Researcher: The target is a predicted amidophosphoribosyltransferase, with this sequence: MPPFSPPVARSLPAVPPVLAGWLADAASLLLPVSCAGCGAPDHVVCPACRVELAPRLATVRAAPVPVPVVVALEYGGAVARVLSAVKEHGRTDALRLLAPAMRAALSRTPAGRGPTDVAIVTMPSARAAVRRRGYRPVDLLVQSAGHRVRRPAGLVLIRAIADQAGLSAAERHTNLRGAMRASETLRGRRVLLVDDVLTTGSTLAEGCRAVSERGGIVVGATCLARTAKRKEIEGK

The starting nanobody, numbered sequentially along its chain, is: QVQLVESGGGLVQAGGSLRLSCAASGSIEDMYYMGWYRQAPGKQRELVAAIYRNGFKTYADSVKGRFTLSRDNAKNTVYLQMNSLKPEDTAVYYCNVLTDEDYWGQGTQVTVSS

Predicted structure:
């Protein structure tokens, strides 16, 4: 089921199909794997954790985001642990277990039926995090879902972002305001923003501002997951 | 279902002005943005200007400083004030509204003669 995808971060080289089965078995003996969700032995993501990764699509209205946001999963439990493993512990092998949910969410765009194409633009990662990890998790997630990631990047961070832990929604909005710049290639384009987790929506709102400043228009957003707890925002 | 009523197009000499309007009605409680696109003969439809529910605006570079988008929330109507018109602005102008679906008007012709 997982396709043989380029770029392949942790997969074996391409081999004839009959040998791929034997080499995969040998690789698991040489490189022990544990479930990215719970640590159970001999699984990339075990069956119990996979149940929690089944997509449950919803379209949500996040207060600072001026466009619909499609989400596939509830952030928590195995979803949170698998995503953390991908982002913080190098478990990019688990991306193939998240890909079906991301693919389903990306297929749900409400604005793709017009006479104009829609550009998929991933939300930027901090440069320090990319240097530490060696990859951009949201880019890999979109690629694993079968979509190309834009080069040059559609959005980049142009200043350091202070830690958002403990900040109110208003403080997070202020912290992110003006933090992004959109690529020149987005002039006049309809844009679908993509991120991994929807929390307050402040990052997506700044992405919308940056794209608008460049003369493009954001027509929707897609996130793999949303936090289970959402603030009631006046005017929603 | 959303209904869009466009008006204000016509023929004008270069340097002149026109004001387009687009009134949205129907199932519009969850409207995210309203705006205008245009399409000249033989060209792709292009964004002119749009305003999001939260007030963010975007303009095509070719119209910045000449065109002004405004919105009357009580009437769910957007207006495009087009000043200093040029022959290059000649096109069919389409209203676009996003709710849970992407809605387009039937278009209104703007012709700018030299």
């Amino acid at each position: 089921m997982p396709p043989f995808s380029p770029p392949v971060a942790r997969s074996l080289p391409a081999v004839p199909p009959v040998l791929a089965g034997w080499l995969a078995d040998a690789a698991s003996l040489l490189l022990p794997v544990s479930c990215a969700g719970c640590g159970a032995p001999d699984h990339v993501v075990c069956p119990a954790c996979r149940v929690e990764l089944a997509p449950r699509l919803a379209t949500v209205r996040a207060a600072p985001v001026p466009v619909p946001v499609v989400v596939a999963l509830e952030y928590g439990g195995a979803v949170a642990r698998v995503l953390s493993a991908v982002k913080e512990h190098g478990r990019t092998d688990a991306l193939r277990l998240l890909a079906p949910a991301m693919r389903a969410a990306l297929s749900r765009t409400p604005a793709g039926r017009g006479p104009t194409d829609v550009a998929i633009v991933t939300m930027p990662s901090a440069r320090a995090a990319v240097r530490r990890r060696g990859y951009r998790p949201v880019d890999l997630l979109v690629q694993s879902a079968g979509h190309r990631v834009r080069r040059p990047a559609g959005l980049v961070l142009i200043r350091a972002i202070a830690d958002q832990a403990g900040l109110s929604a208003a403080e997070r909005h202020t912290n992110l305001r003006g933090a992004m710049r959109a690529s020149e290639t987005l002039r006049g384009r309809r844009v679908l923003l993509v991120d991994d987790v929807l929390t307050t929506g402040s990052t997506l709102a700044e992405g919308c501002r940056a794209v608008s400043e460049r003369g493009g228009i954001v027509v929707g957003a897609t996130c793999l997951a949303r936090t289970a707890k959402r603030k009631e925002i006046e005017g929603k | 279902q959303v209904q869009l009523v466009e008006s204000g197009g016509g023929l004008v000499q270069a340097g002149g002005s026109l004001r387009l309007s687009c009134a949205a009605s129907g199932s519009i409680e969850d409207m995210y943005y309203m705006g205008w696109y245009r399409q000249a003969p033989g060209k792709q439809r292009e964004l002119v200007a749009a305003i999001y529910r939260n007030g963010f605006k975007t303009y095509a570079d070719s119209v910045k400083g000449r065109f002004t988008l405004s919105r009357d929330n009580a009437k769910n109507t957007v207006y495009l004030q087009m000043n200093s018109l040029k022959p290059e602005d000649t096109a069919v102008y389409y209203c676009n509204v996003l709710t849970d679906e992407d809605y387009w008007g039937q278009g209104t012709q703007v012709t700018v003669s030299s």

Modeller: The structures and binding effects are all computed rather than measured, so they may be mistaken.

Researcher: Tell me if D100Y in the binder's CDR3 compromises binding.

Modeller: Yes, binding is predicted to suffer. Asp100 only grazes the target's Pro110, whereas tyrosine rests against target Thr59 and Pro68. The added contact doesn't explain the loss, though the large ring may be awkward to accommodate. Asp100 stays.

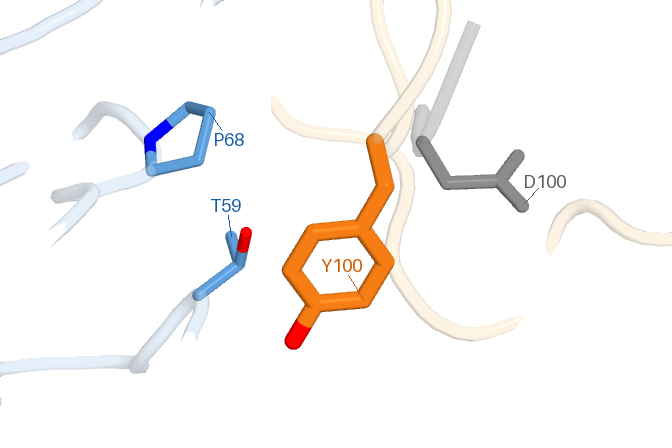
D100Y with target Thr59 and Pro68, showing the old side chain in gray, the new one in orange and target residues in blue. Throughout, dashed lines are the polar contacts of just the one model drawn; only those that persist from model to model count as bonds in the text.

Researcher: Predict the effect of M31L, in CDR1, on complex formation.

Modeller: Complex formation is predicted to be favoured. Neither side chain holds a steady contact, but binder Ala50 now meets target Ile217, and binder Arg53 reaches target Pro66 and hydrogen-bonds to the Val65 backbone. The benefit may therefore be indirect. This mutant becomes the best design so far.

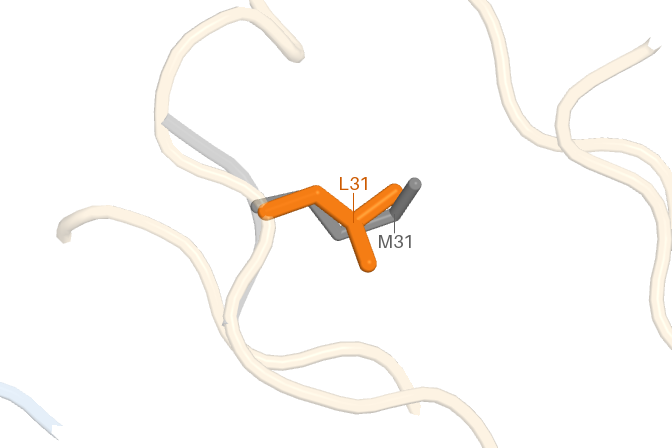
M31L, with no target residue near enough to draw.

Researcher: Sort F56M, in CDR2, into stronger binder, weaker binder or no change.

Modeller: A stronger binder, by prediction. Phe56 lies against Cys208 and Arg209 on a target helix. Methionine keeps both and adds Ser212, perhaps because a flexible chain follows the helix better than a rigid ring. Binder Tyr32 and Tyr52 lose a little packing, but F56M is carried forward.

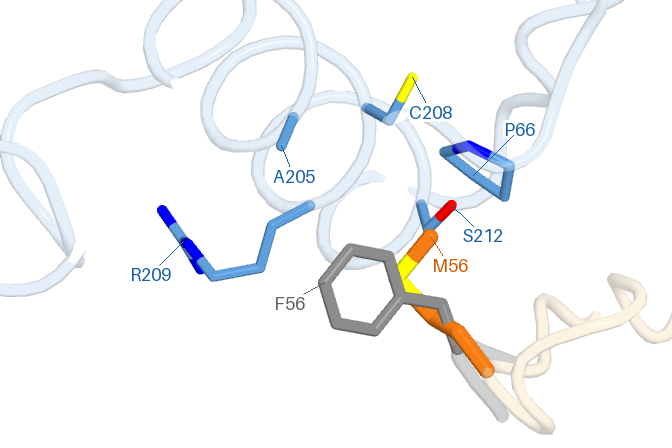
F56M beside target Cys208, Arg209 and Ser212.

Researcher: Could I28L boost affinity for the target?

Modeller: No, predicted binding stays about level. Neither isomer makes lasting contact with the target from this CDR1 position, so Ile28 remains.

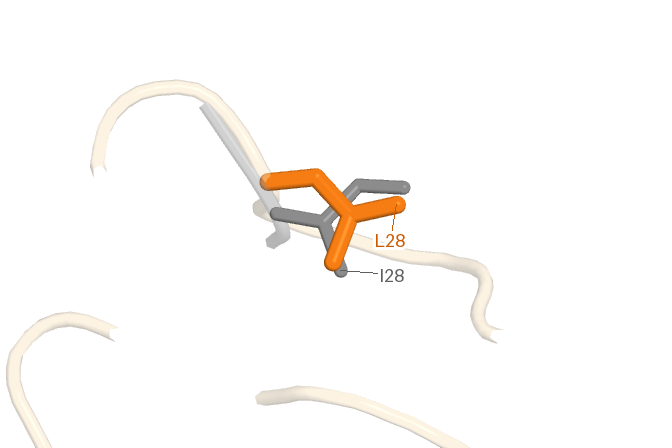
I28L, with no target residue within drawing range.

Researcher: Does R53Y in CDR2 compromise binding?

Modeller: No, modelled binding is about the same. Tyrosine removes a positive charge near the target's Arg61, adds packing against Pro66 and Val67, and hydrogen-bonds to the Val65 backbone. Elsewhere in the binder, Leu31 and Tyr32 gain contacts while Tyr37, Met56 and Leu98 lose some, so the changes may cancel. Arg53 stays.

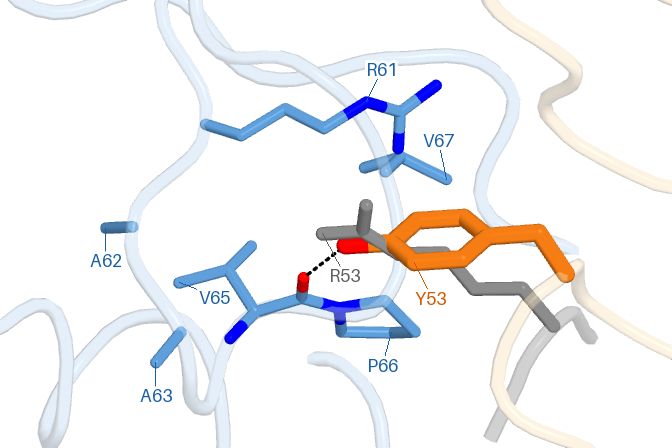
R53Y with target Arg61, Val65, Pro66 and Val67.

Researcher: What does D102K in CDR3 do to complex formation?

Modeller: It is predicted to be strongly disfavoured. Asp102 forms a salt bridge with the target's Arg190 and touches Ala111. Lysine puts a positive charge beside that arginine, probably turning attraction into repulsion, and binder Trp104 loses contact with target Pro115. The substitution is dropped.

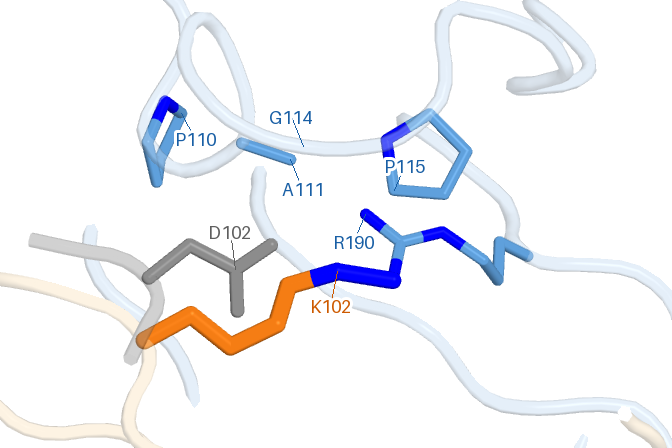
D102K near target Ala111, Pro115 and Arg190.

Researcher: And D102W: stronger, weaker or no change?

Modeller: A much weaker binder in the prediction. Tryptophan lies against target Pro110 and Val219 but cannot form the salt bridge, and the binder's Tyr33, Tyr37 and Tyr52 all lose some packing. Since a neutral replacement also fares badly, the negative charge itself seems to matter. Asp102 stays.

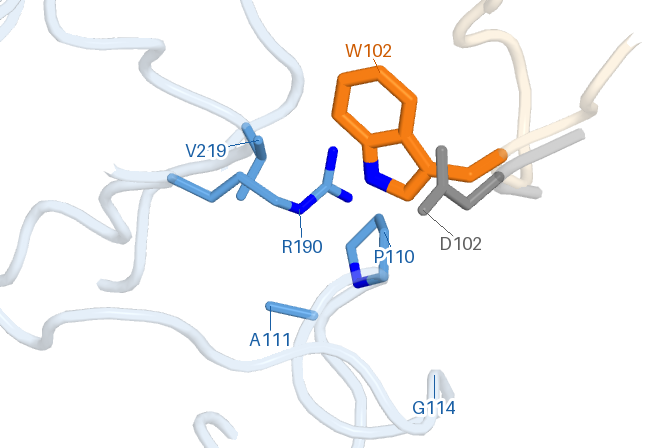
D102W among target Pro110, Arg190 and Val219.

Researcher: Could N54W in CDR2 strengthen binding?

Modeller: No, it is expected to reduce binding. Asn54 just brushes the target's Pro66, and tryptophan sits more fully against it. That doesn't account for the decline, though a small polar residue may suit this loop better. Asn54 is kept.

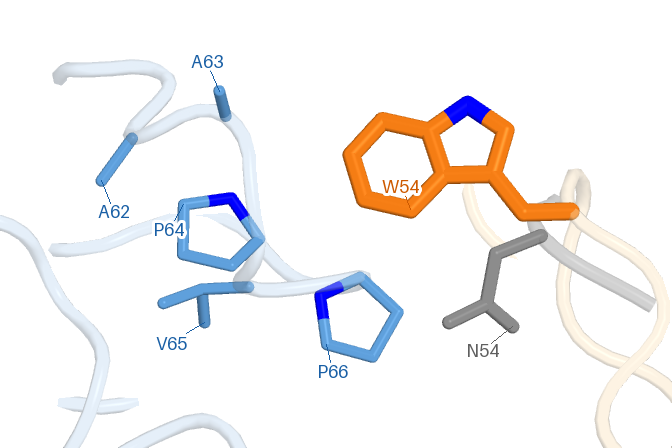
N54W beside the target stretch from Ala62 to Pro66.

Researcher: Tell me if N96F in CDR3 compromises binding.

Modeller: Yes, predicted binding is compromised. Asn96 hydrogen-bonds to the target's Arg190. Phenylalanine has no side-chain oxygen to accept that bond and finds no steady contact in exchange, which probably explains the loss. Asn96 stays.

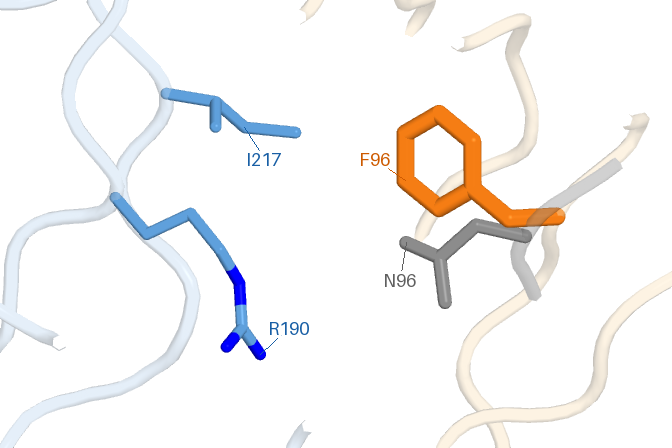
N96F with target Arg190 and Ile217.

Researcher: Predict how Y32F and Y33H in CDR1, together with Y52Q in CDR2, affect complex formation.

Modeller: It is predicted to be heavily disfavoured. Phe32 keeps target Val67 and Pro68 and adds Val219, while His33 keeps target Ile217 but loses Val219. Tyr52 nestles against target Pro66, Val67 and Ile217 and hydrogen-bonds to the Val218 backbone, whereas glutamine merely skims Pro66 and Ser212. Binder Met56 and Thr58 also lose contacts with the target helix. This mutant alone cannot apportion the blame, and none of its substitutions is kept.

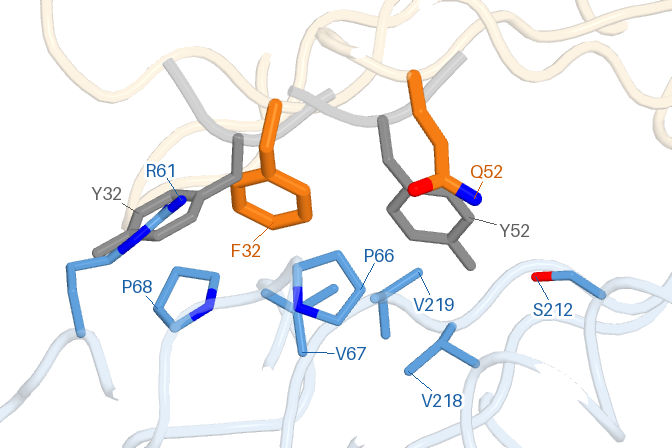
Y32F and Y52Q with target Pro66, Val67, Pro68, Ser212, Val218 and Val219.

Researcher: Which bin does E101D in CDR3 fall into: stronger, weaker or unchanged?

Modeller: Essentially unchanged, as computed. Glu101 forms a salt bridge with the target's Arg113, and the shorter aspartate gives that up for a glancing contact with Pro110. This bridge apparently matters much less than the one to target Arg190. Glu101 remains.

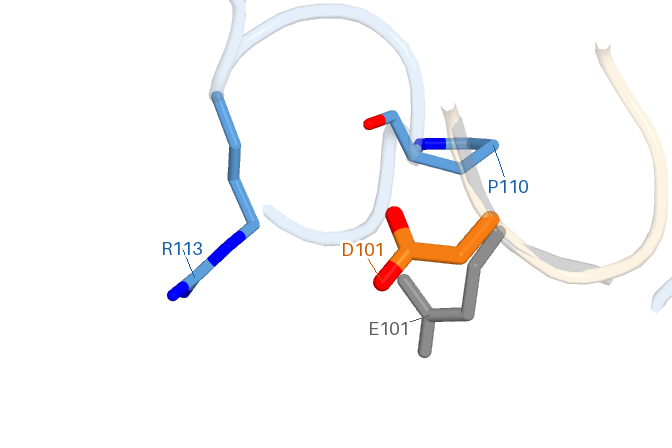
E101D near target Pro110 and Arg113.

Researcher: Could Y52F on its own raise affinity?

Modeller: No, predicted affinity falls sharply. Phenylalanine preserves the ring's contacts with target Pro66, Val67 and Ile217, but the hydrogen bond to the Val218 backbone disappears. The side chains differ only by a hydroxyl, so that bond looks crucial, perhaps because a backbone group covered by the interface needs a polar partner. Tyr52 stays.

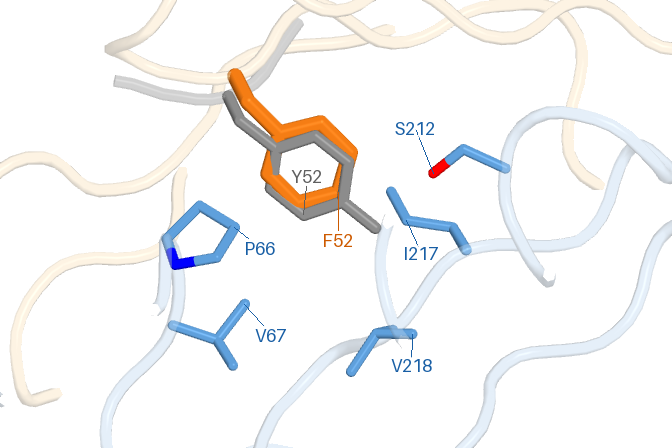
Y52F with target Pro66, Val67, Ile217 and Val218.

Researcher: Does Y59R in CDR2 weaken binding?

Modeller: No, binding is predicted to stay intact. Both residues scarcely reach the target's Gly215, which suggests that little depends on this side chain. With no gain, Tyr59 is retained.

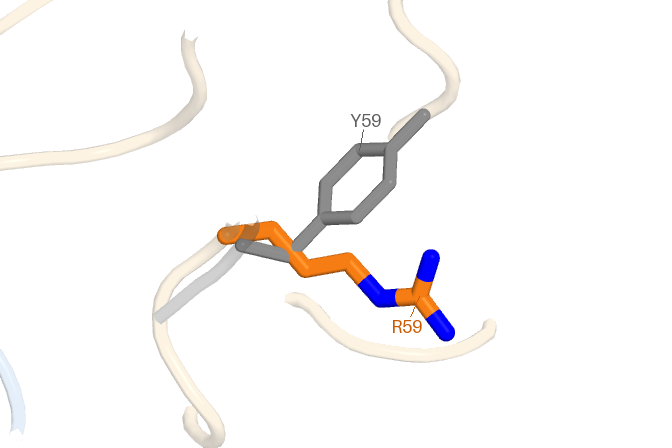
Y59R, with no target residue close enough to show.

Researcher: What do you expect from D100P for complex formation?

Modeller: It is predicted to be largely unaffected. Proline trades the aspartate's faint contact with target Pro110 for packing against Pro68, and binder Leu98 picks up target Val219. Proline and tyrosine both remove the charge and reach Pro68, so the tyrosine's penalty more plausibly comes from its bulk. Asp100 stays.

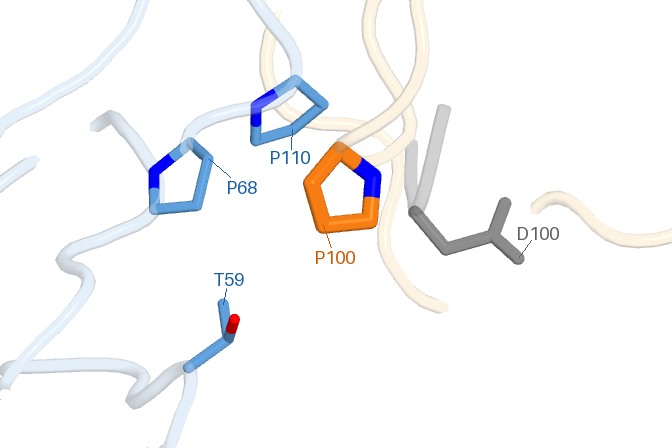
D100P with target Thr59, Pro68 and Pro110.

Researcher: Sort Y52L: stronger binder, weaker binder or no change.

Modeller: A far weaker binder, as modelled. Leucine loses the ring's packing and the bond to target Val218, leaving only a light touch on Ser212. Binder Met56 and Thr58 lose helix contacts, as in the mutant containing Y52Q, and gains elsewhere don't compensate. Tyr52 seems to help position its neighbours, and it is kept.

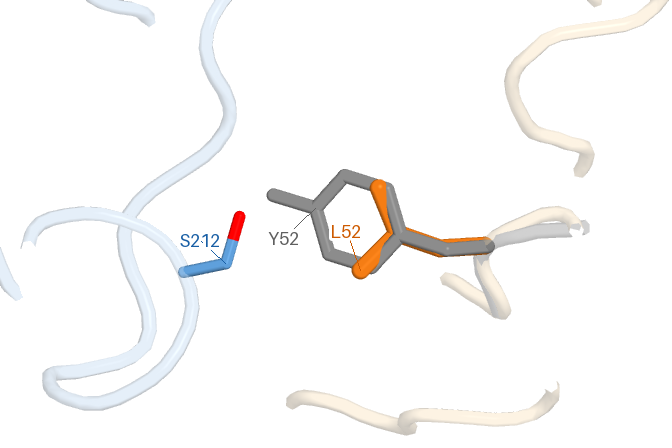
Y52L near target Ser212, with the old binder laid onto the new pose.

Researcher: Could I28L, D30N and Y32R together, all in CDR1, boost affinity?

Modeller: Yes, they are predicted to boost it, and they are carried forward. Leu28, like isoleucine, has no steady contact, and Asn30 gives up the aspartate's salt bridge to target Arg61. Where Tyr32 lies against target Val67 and Pro68, Arg32 contacts Pro68 and Pro110 and hydrogen-bonds to the Val219 backbone. The binder also gains hydrogen bonds from the Leu31 backbone to target Arg61 and from Tyr33 to target Arg190, while Tyr37, Met56 and Leu98 shed some packing. I28L alone changes little, which points toward D30N, Y32R or the combination, but their shares cannot be separated.

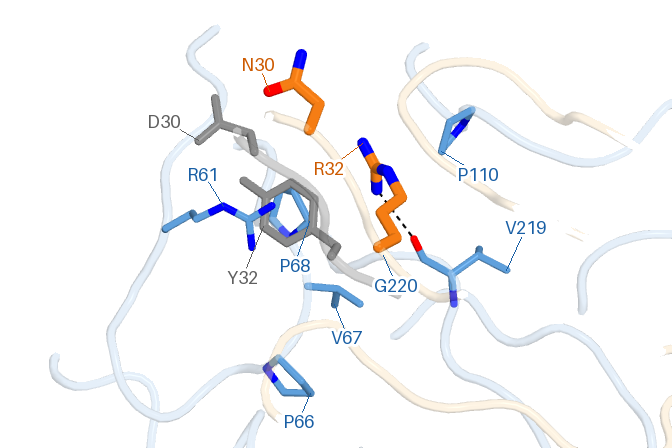
Y32R and D30N with target Arg61, Val67, Pro68, Pro110 and Val219.

Researcher: Which design is best overall?

Modeller: The one carrying I28L, D30N, M31L, Y32R and F56M, which is predicted to bind far better than the start. Its sequence is: QVQLVESGGGLVQAGGSLRLSCAASGSLENLRYMGWYRQAPGKQRELVAAIYRNGMKTYADSVKGRFTLSRDNAKNTVYLQMNSLKPEDTAVYYCNVLTDEDYWGQGTQVTVSS

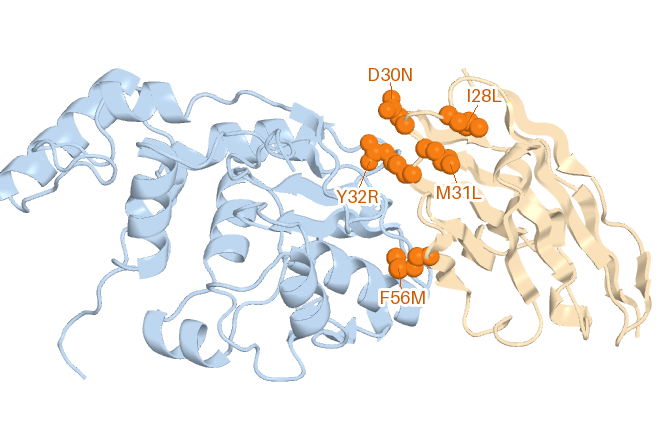
The whole final complex, with the target pale blue, the binder pale orange and the side chains that differ from the start as orange spheres.

Researcher: So what does this target want from a binder?

Modeller: The predictions favour hydrophobic packing secured by specific polar bonds. Binder position 52 needs tyrosine, with its ring against target Pro66, Val67 and Ile217 and its hydroxyl available to the Val218 backbone. The target's Arg190 wants a negative charge from binder Asp102 and a hydrogen bond from Asn96, with binder Tyr33 and Tyr37 also bonding to it.

Around that core, the predictions favour flexible methionine at binder position 56 against the target helix, and leucine at 31. Arginine at 32 fits well, at least alongside Leu28 and Asn30.

They argue against removing the Tyr52 hydroxyl, putting a positive or bulky hydrophobic residue at 102, and placing large aromatics at 54, 96 or 100. Extra contact alone is a poor guide here, and the largest predicted losses all involve giving up the bond to target Val218 or the salt bridge to target Arg190.